# Fitting a nanobody to the sulfur carrier protein ThiS

The patch of bacterial sulfur carrier protein ThiS that this nanobody covers is largely hydrophobic, a spread of alanine, valine and isoleucine on strands and loops. Arginines line one side, and the target's glycine-tipped tail runs along another.

Target sequence: MMTANNGETTGHYPTTTVNGEPYDPSGNETILDLVSARIGKTLRADGRTVDGSPLGIAVAINGAVIRRAQWAATPVRGVIDVVTAVQGG

Starting nanobody: QLQLVESGGGLVQAGGSLRLSCTASGSTDDMGWFRQGPGKEREFVAVIFTDDGLLYYVDSVKGRFTISRDNAKNTLYLQMNSLKSEDTAVYYCAAFSPSNIGPYYWGKGTRVTVSS

Folding the sequences together gives this model.
Amino acid sequence: MMTANNGETTGHYPTTTVNGEPYDPSGNETILDLVSARIGKTLRADGRTVDGSPLGIAVAINGAVIRRAQWAATPVRGVIDVVTAVQGG
Amino acid sequence: QLQLVESGGGLVQAGGSLRLSCTASGSTDDMGWFRQGPGKEREFVAVIFTDDGLLYYVDSVKGRFTISRDNAKNTLYLQMNSLKSEDTAVYYCAAFSPSNIGPYYWGKGTRVTVSS
């Protein structure tokens, strides 16, 4: 039995979504794994493409943008937005 | 603690433009804009990553909004053109956590209302 808080809450299971759709991550799935699977390509452990060019993909979880270098260490959990870059500065 | 101060919101007719500014009280790493429309969850609008130098936008604003940053002034901008009624929202500046736990600091928000 977990330590009771002030009697306020029951257990609430977080729902993982990707771009608004329910998502059921595998056991040890990371953001790196998610992005790799989504684009159908193997990525380097630092989140770069094999040729070193920018991937052009950003990830946000619960409103927080996750830096590409941290993808391999970030579990797939929460409200996830996977977005593509546009030309800019 | 870091403070973020937004400005530039207001009432504008559809098709119009607004420029939002956000001044940070100190140095930050990655910064971005979020918005919350009536009855909706807060959503990601645009961000600048420092590690790749690229600009990222939610699909609904691509081609209409431009994010930019003046590092010397610790100021983030959002140029909003061709505004639509669905862009009506409170717009928040955010500075991101170095630990990947979601935004660490938020501004108070600036309201943008787009009339048809």

At the start, binder F44, F49, Y56 and F96 cover the hydrophobic patch, which includes target A58, V65 and V83. Binder D29 and D52 form salt bridges with target R67 and R68, respectively. Numbering is sequential along each chain and follows no antibody scheme.

Every structure and binding verdict here is computed, not measured. Each round makes substitutions in the parent, the best design so far, and a variant that ranks higher takes its place.

Round 1. Binder I101 has no lasting contact with the target. Would ordering I101E give me a better predicted binder than I have now? Result: No, a worse one. The variant cannot be placed reliably on ThiS, and the parent's contacts do not explain why.

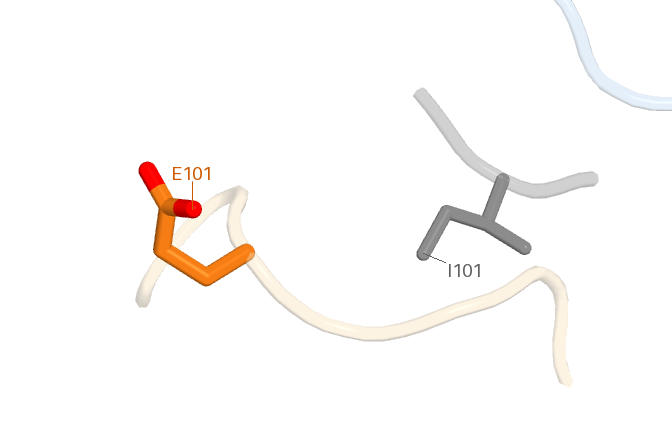
I101E laid onto the parent's pose, with the old side chain gray and the new one orange; target residues, blue in the close-ups, are too distant to appear here. In every panel, a dashed line is a polar contact in that particular model; the discussion ignores those that don't recur across predictions.

Round 2. Binder F96 rests on target V65, while binder I101 has no regular partner. Where does F96R/I101L land relative to the parent? Result: Below it in predicted binding. No dependable docked structure emerges. Putting a charge against a valine is a plausible cost, though the two substitutions are not tested separately.

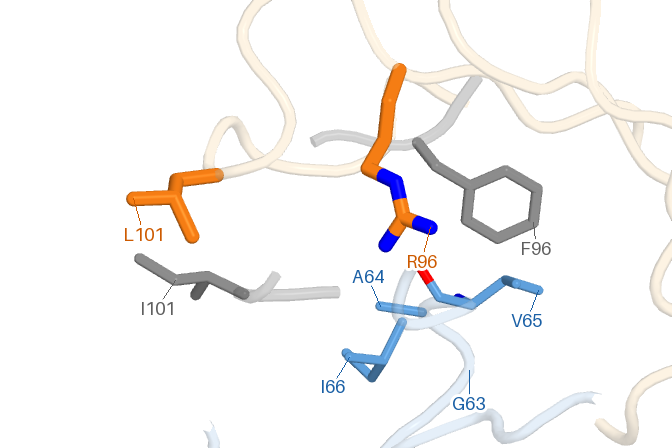
F96R/I101L laid onto the parent's pose, with target G63, A64, V65 and I66.

Round 3. Binder D52 pairs with target R68, and binder L55 shares a backbone hydrogen bond with target V86 while touching target G88. Is D52Y/L55R predicted to be worse at binding than the parent? Result: Yes, it is worse. Its placement is uncertain. Removing an acid and adding a base probably suits this arginine-bearing surface poorly.

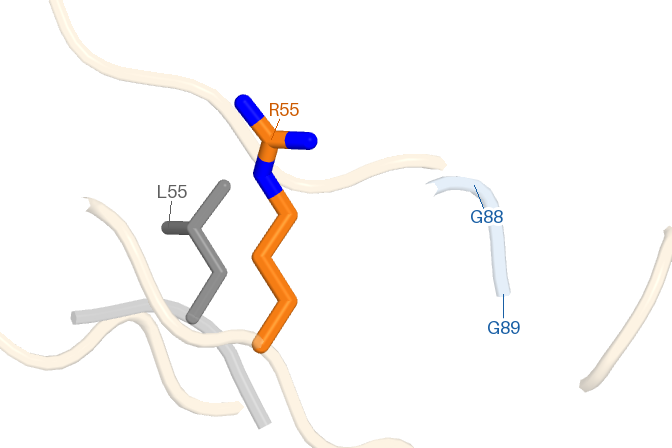
L55R with target G88 and G89.

Round 4. D52Y/P103L replaces the binder's partner for target R68 and a proline with no consistent target contact. Is it likely to harm binding? Result: Yes, it is predicted to be harmful. The model settles on no clear arrangement. Tyrosine cannot form aspartate's salt bridge, which may account for the drop.

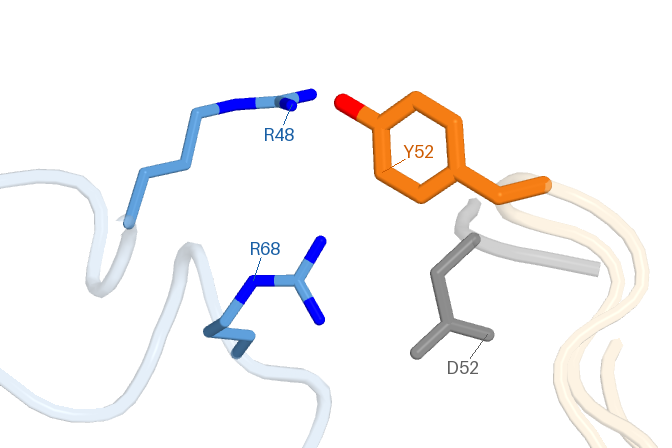
D52Y laid onto the parent's pose, with target R48 and R68.

Round 5. D52Y/F96V alters both the salt bridge to target R68 and a ring lying against target V65. How does binding fare? Result: Predicted binding is impaired, and the new contacts cannot be read reliably. Every pairing with D52Y has fallen short, which suggests the acid matters, although a smaller side chain at binder position 96 could also hurt.

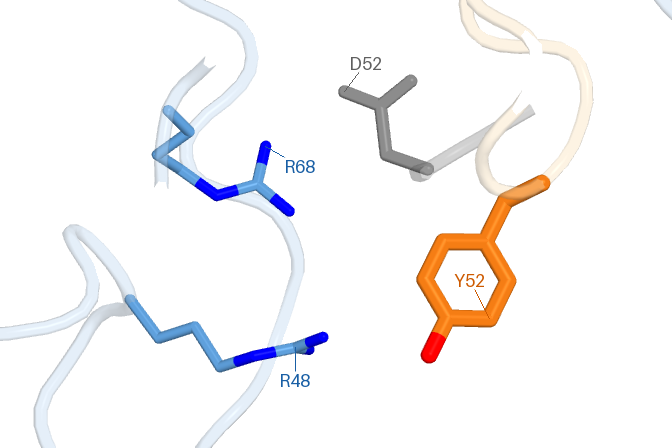
D52Y overlaid on the parent's pose beside target R48 and R68.

Round 6. The backbone of binder P98 hydrogen-bonds to target R67, whereas binder P103 has no stable contact. Would P98Q/P103V give me a better predicted binder? Result: No, a worse one. The bound geometry is unresolved. Prolines restrict the backbone, so replacing both may loosen the loop that meets target R67.

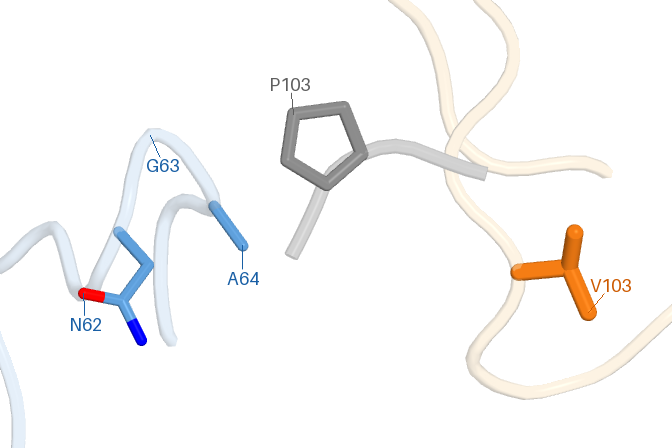
P103V laid onto the parent's pose, with target N62, G63 and A64.

Round 7. Binder G53 makes no persistent contact, and binder N100 only brushes target R67 and Q70. Where does G53L/N100D land relative to the parent? Result: Below it, by prediction. There is no trustworthy complex to inspect, and the old contacts explain little. One possibility is that the binder's loop needs glycine's flexibility.

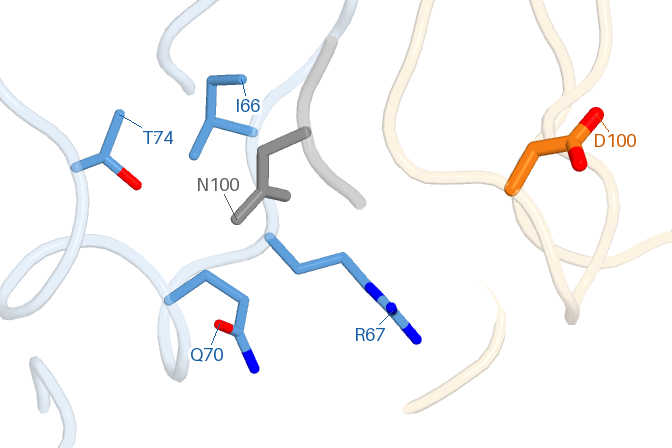
N100D laid onto the parent's pose, with target I66, R67, Q70 and T74.

Round 8. Binder F49 covers target A58 and V65, and binder Y56 spans target G56, I57, A58, V83, T84 and A85. Is F49R/Y56T expected to bind worse than the parent? Result: Yes, it ranks worse. The model finds no convincing fit. Trading two aromatic rings for a charge and a short polar group probably strips cover from the hydrophobic patch.

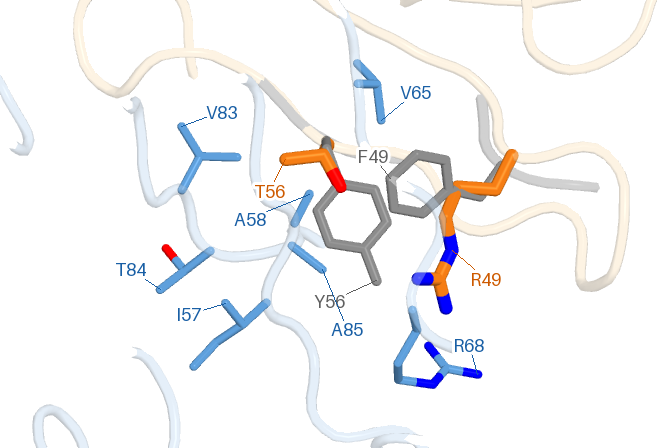
F49R/Y56T laid onto the parent's pose, with target residues including A58, V65, R68 and V83.

Round 9. G53Y/Y56S adds a ring at a binder position without a firm contact and removes the one lying across the target's strands. Is it likely to harm binding? Result: Yes, harm is predicted. How the variant would sit is unclear, but a tyrosine nearby apparently cannot stand in for binder Y56.

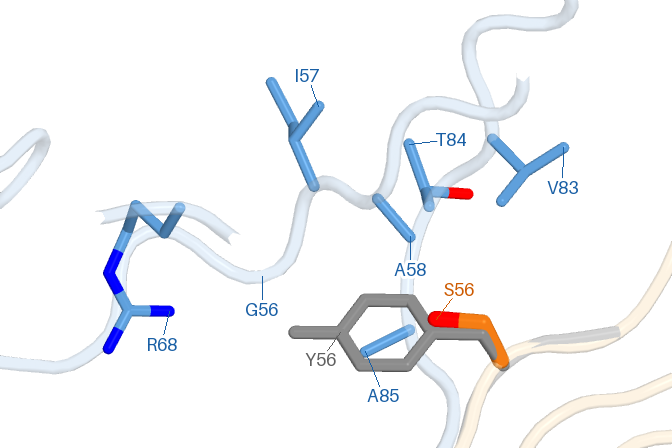
Y56S laid onto the parent's pose, with target residues including I57, A58, V83 and T84.

Round 10. Binder L54 touches target A85, while binder L55 bonds to the backbone of target V86 and leans on target G88. What is the binding outcome of L54Y/L55F? Result: Predicted binding improves, and this becomes the parent. Binder Y54 reaches target P54, G56, A85 and Q87. Binder F55 keeps the backbone bond without the glycine contact, and binder Y56 loses touch with target V83. Broader side chains may fit better near the target's tail, but neither substitution can take the credit alone.

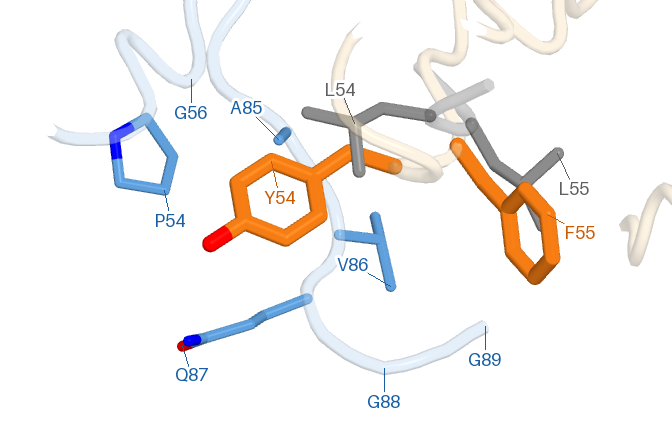
L54Y/L55F with target P54, G56 and A85 through G89.

Round 11. Binder V47 has no sustained contact with ThiS. Would ordering V47W give me a better predicted binder? Result: Yes, a better one, and it is carried forward. Binder W47 now meets target V65, so the large indole probably fills space that valine cannot reach. Binder Y56 also regains target V83, and the backbones of binder N100 and G102 gain hydrogen bonds to target R67.

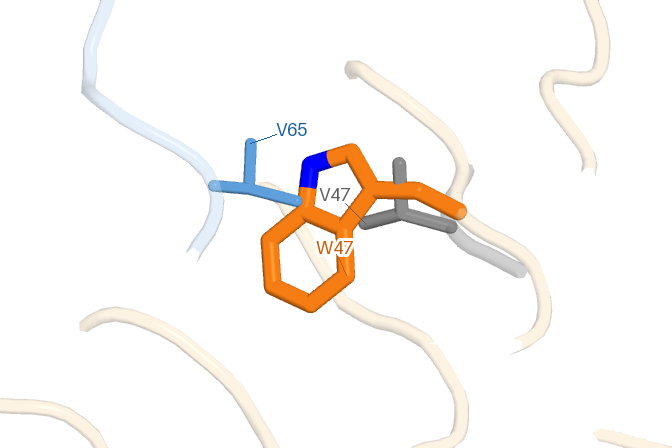
V47W with target V65.

Round 12. In this parent, binder Y54 lies against target P54, G56 and A85, and binder Y104 hydrogen-bonds to the backbone of target V65. Where does Y54H/Y104R land? Result: Far below the parent in predicted binding. No reliable binding mode appears. An added positive charge near the loop carrying target R67 may be unwelcome, and histidine may offer too polar a surface.

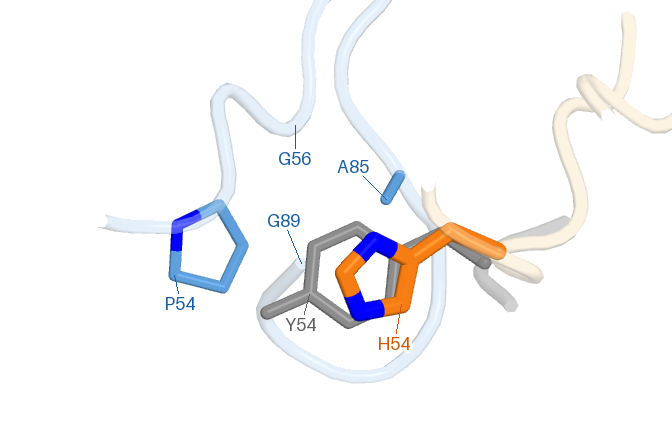
Y54H with target P54, G56, A85 and G89.

Round 13. Y54L/N100S replaces that same binder Y54, along with an asparagine whose backbone bonds to target R67. Is it predicted to bind worse than the parent? Result: No, it is better, and becomes the new parent. Binder L54 touches only target A85, binder S100 keeps the backbone bond, and binder F96 recovers contact with target V65. Tyrosine's wider reach seems dispensable, though the gain cannot be assigned to either substitution.

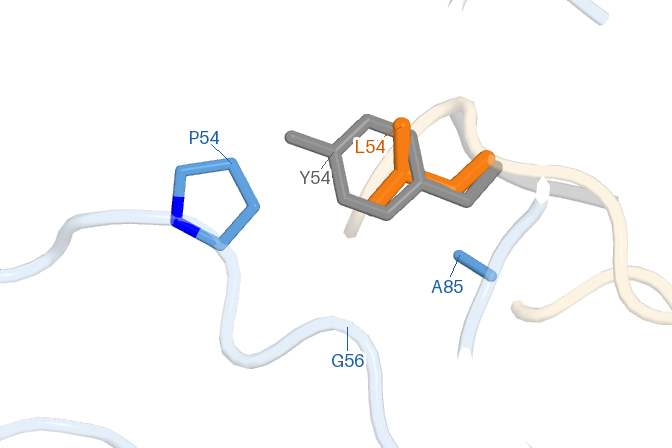
Y54L with target P54, G56 and A85.

Round 14. Binder D52 still pairs with target R68, and binder L54 sits on target A85. Is D52G/L54F likely to harm binding? Result: Yes, it is predicted to be very harmful. The model cannot position the variant with any certainty. Losing the salt bridge is again the likely cause, although the phenylalanine may contribute.

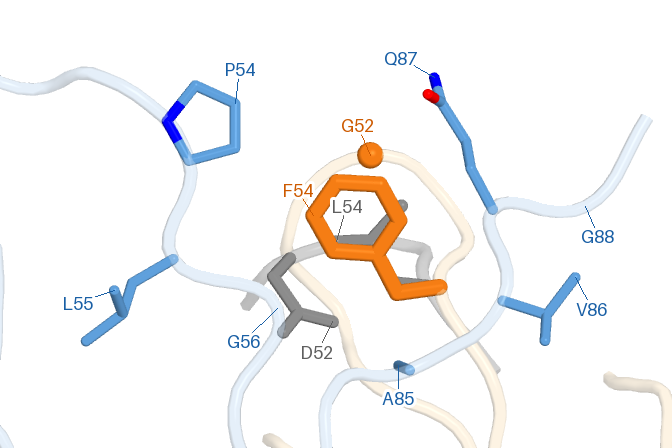
D52G/L54F with target P54 through G56 and A85 through G88.

Round 15. Binder W47 contacts target V65, while binder F55 holds the backbone of target V86 and now touches target G89. How does binding fare with W47V/F55T? Result: Predicted binding is severely impaired, with no well-defined complex. Undoing the helpful tryptophan probably explains part of the loss, and threonine also offers the target's tail less surface.

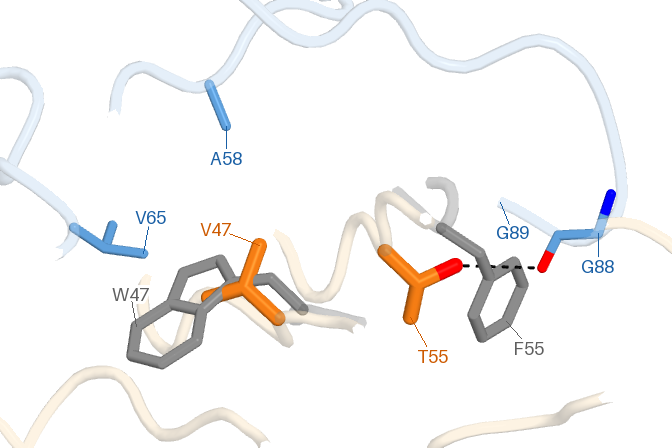
W47V/F55T with target A58, V65, G88 and G89.

Round 16. Binder F55 lies along the target's tail, and binder Y56 covers the strands while also hydrogen-bonding to target R68. Would F55V/Y56V give me a better predicted binder? Result: No, a far worse one. Binder V55 loses the backbone bond and merely grazes target A85, while binder V56 reaches only target V83 and A85. Binder F49 trades target V65 for I57. The valines appear too small for this surface, hydrophobic though they are.

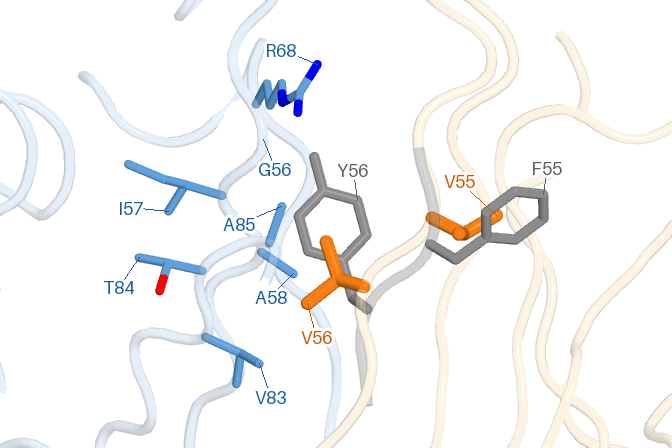
F55V/Y56V with target G56 through A58, R68 and V83 through A85.

Round 17. Binder I101 skims target R67 and Q70. Binder Y104 rests on target A64 and V65 and hydrogen-bonds to the latter's backbone. Where does I101E/Y104Q land relative to the parent? Result: Far above it in predicted binding, and both substitutions are kept. Binder Q104 preserves the tyrosine's contacts, and binder E101 only brushes target R67. Binder F34 gains target A60, while binder F49 loses target V65. Glutamine may allow a closer fit and glutamate may complement the arginine's charge, but the contacts hardly explain so large a gain. Since I101E alone ranks worse in round 1, any benefit from it would depend on its surroundings.

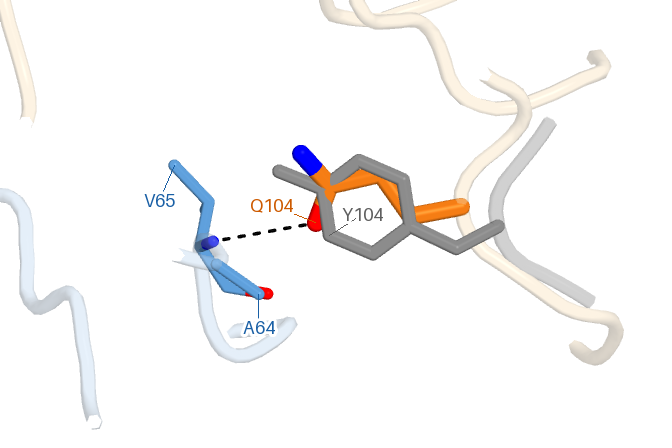
Y104Q with target A64 and V65.

The best design overall is the round 17 variant, which carries V47W/L55F/N100S/I101E/Y104Q relative to the start. It is predicted to bind far better than the starting nanobody, and its interface is modelled with confidence.

Final sequence: QLQLVESGGGLVQAGGSLRLSCTASGSTDDMGWFRQGPGKEREFVAWIFTDDGLFYYVDSVKGRFTISRDNAKNTLYLQMNSLKSEDTAVYYCAAFSPSSEGPQYWGKGTRVTVSS

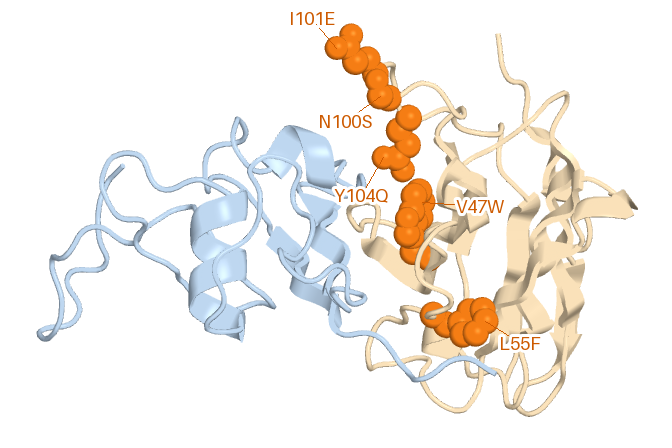
The whole final complex, with the target pale blue, the binder pale orange and the side chains that differ from the start as orange spheres.

What does ThiS want from a binder? The predictions favor aromatic cover for its hydrophobic patch. Binder F34, F44, W47 and F96 gather around target V65, with W47 the only substitution that helps when tested alone. Binder F49 covers target A58, and binder Y56 stretches across the strands and bonds to target R68. Along the tail, the favored pair is binder L54 against target A85 and binder F55 with its backbone bonded to target V86.

Around that core, the predictions favor acids and hydrogen bonds. Binder D51 and D52 pair with target R48 and R68, respectively, the backbones of binder S99 and G102 engage target R67, and a neutral, polar Q104 on the binder reaches the backbone of target V65.

The predictions argue against removing the acid at binder position 52, shrinking binder Y56, replacing the proline at binder position 103, or putting arginine at binder position 49, 55, 96 or 104. Each of these warnings comes from paired substitutions, so those that recur, especially for the direct contacts made by binder D52 and Y56, deserve the most weight.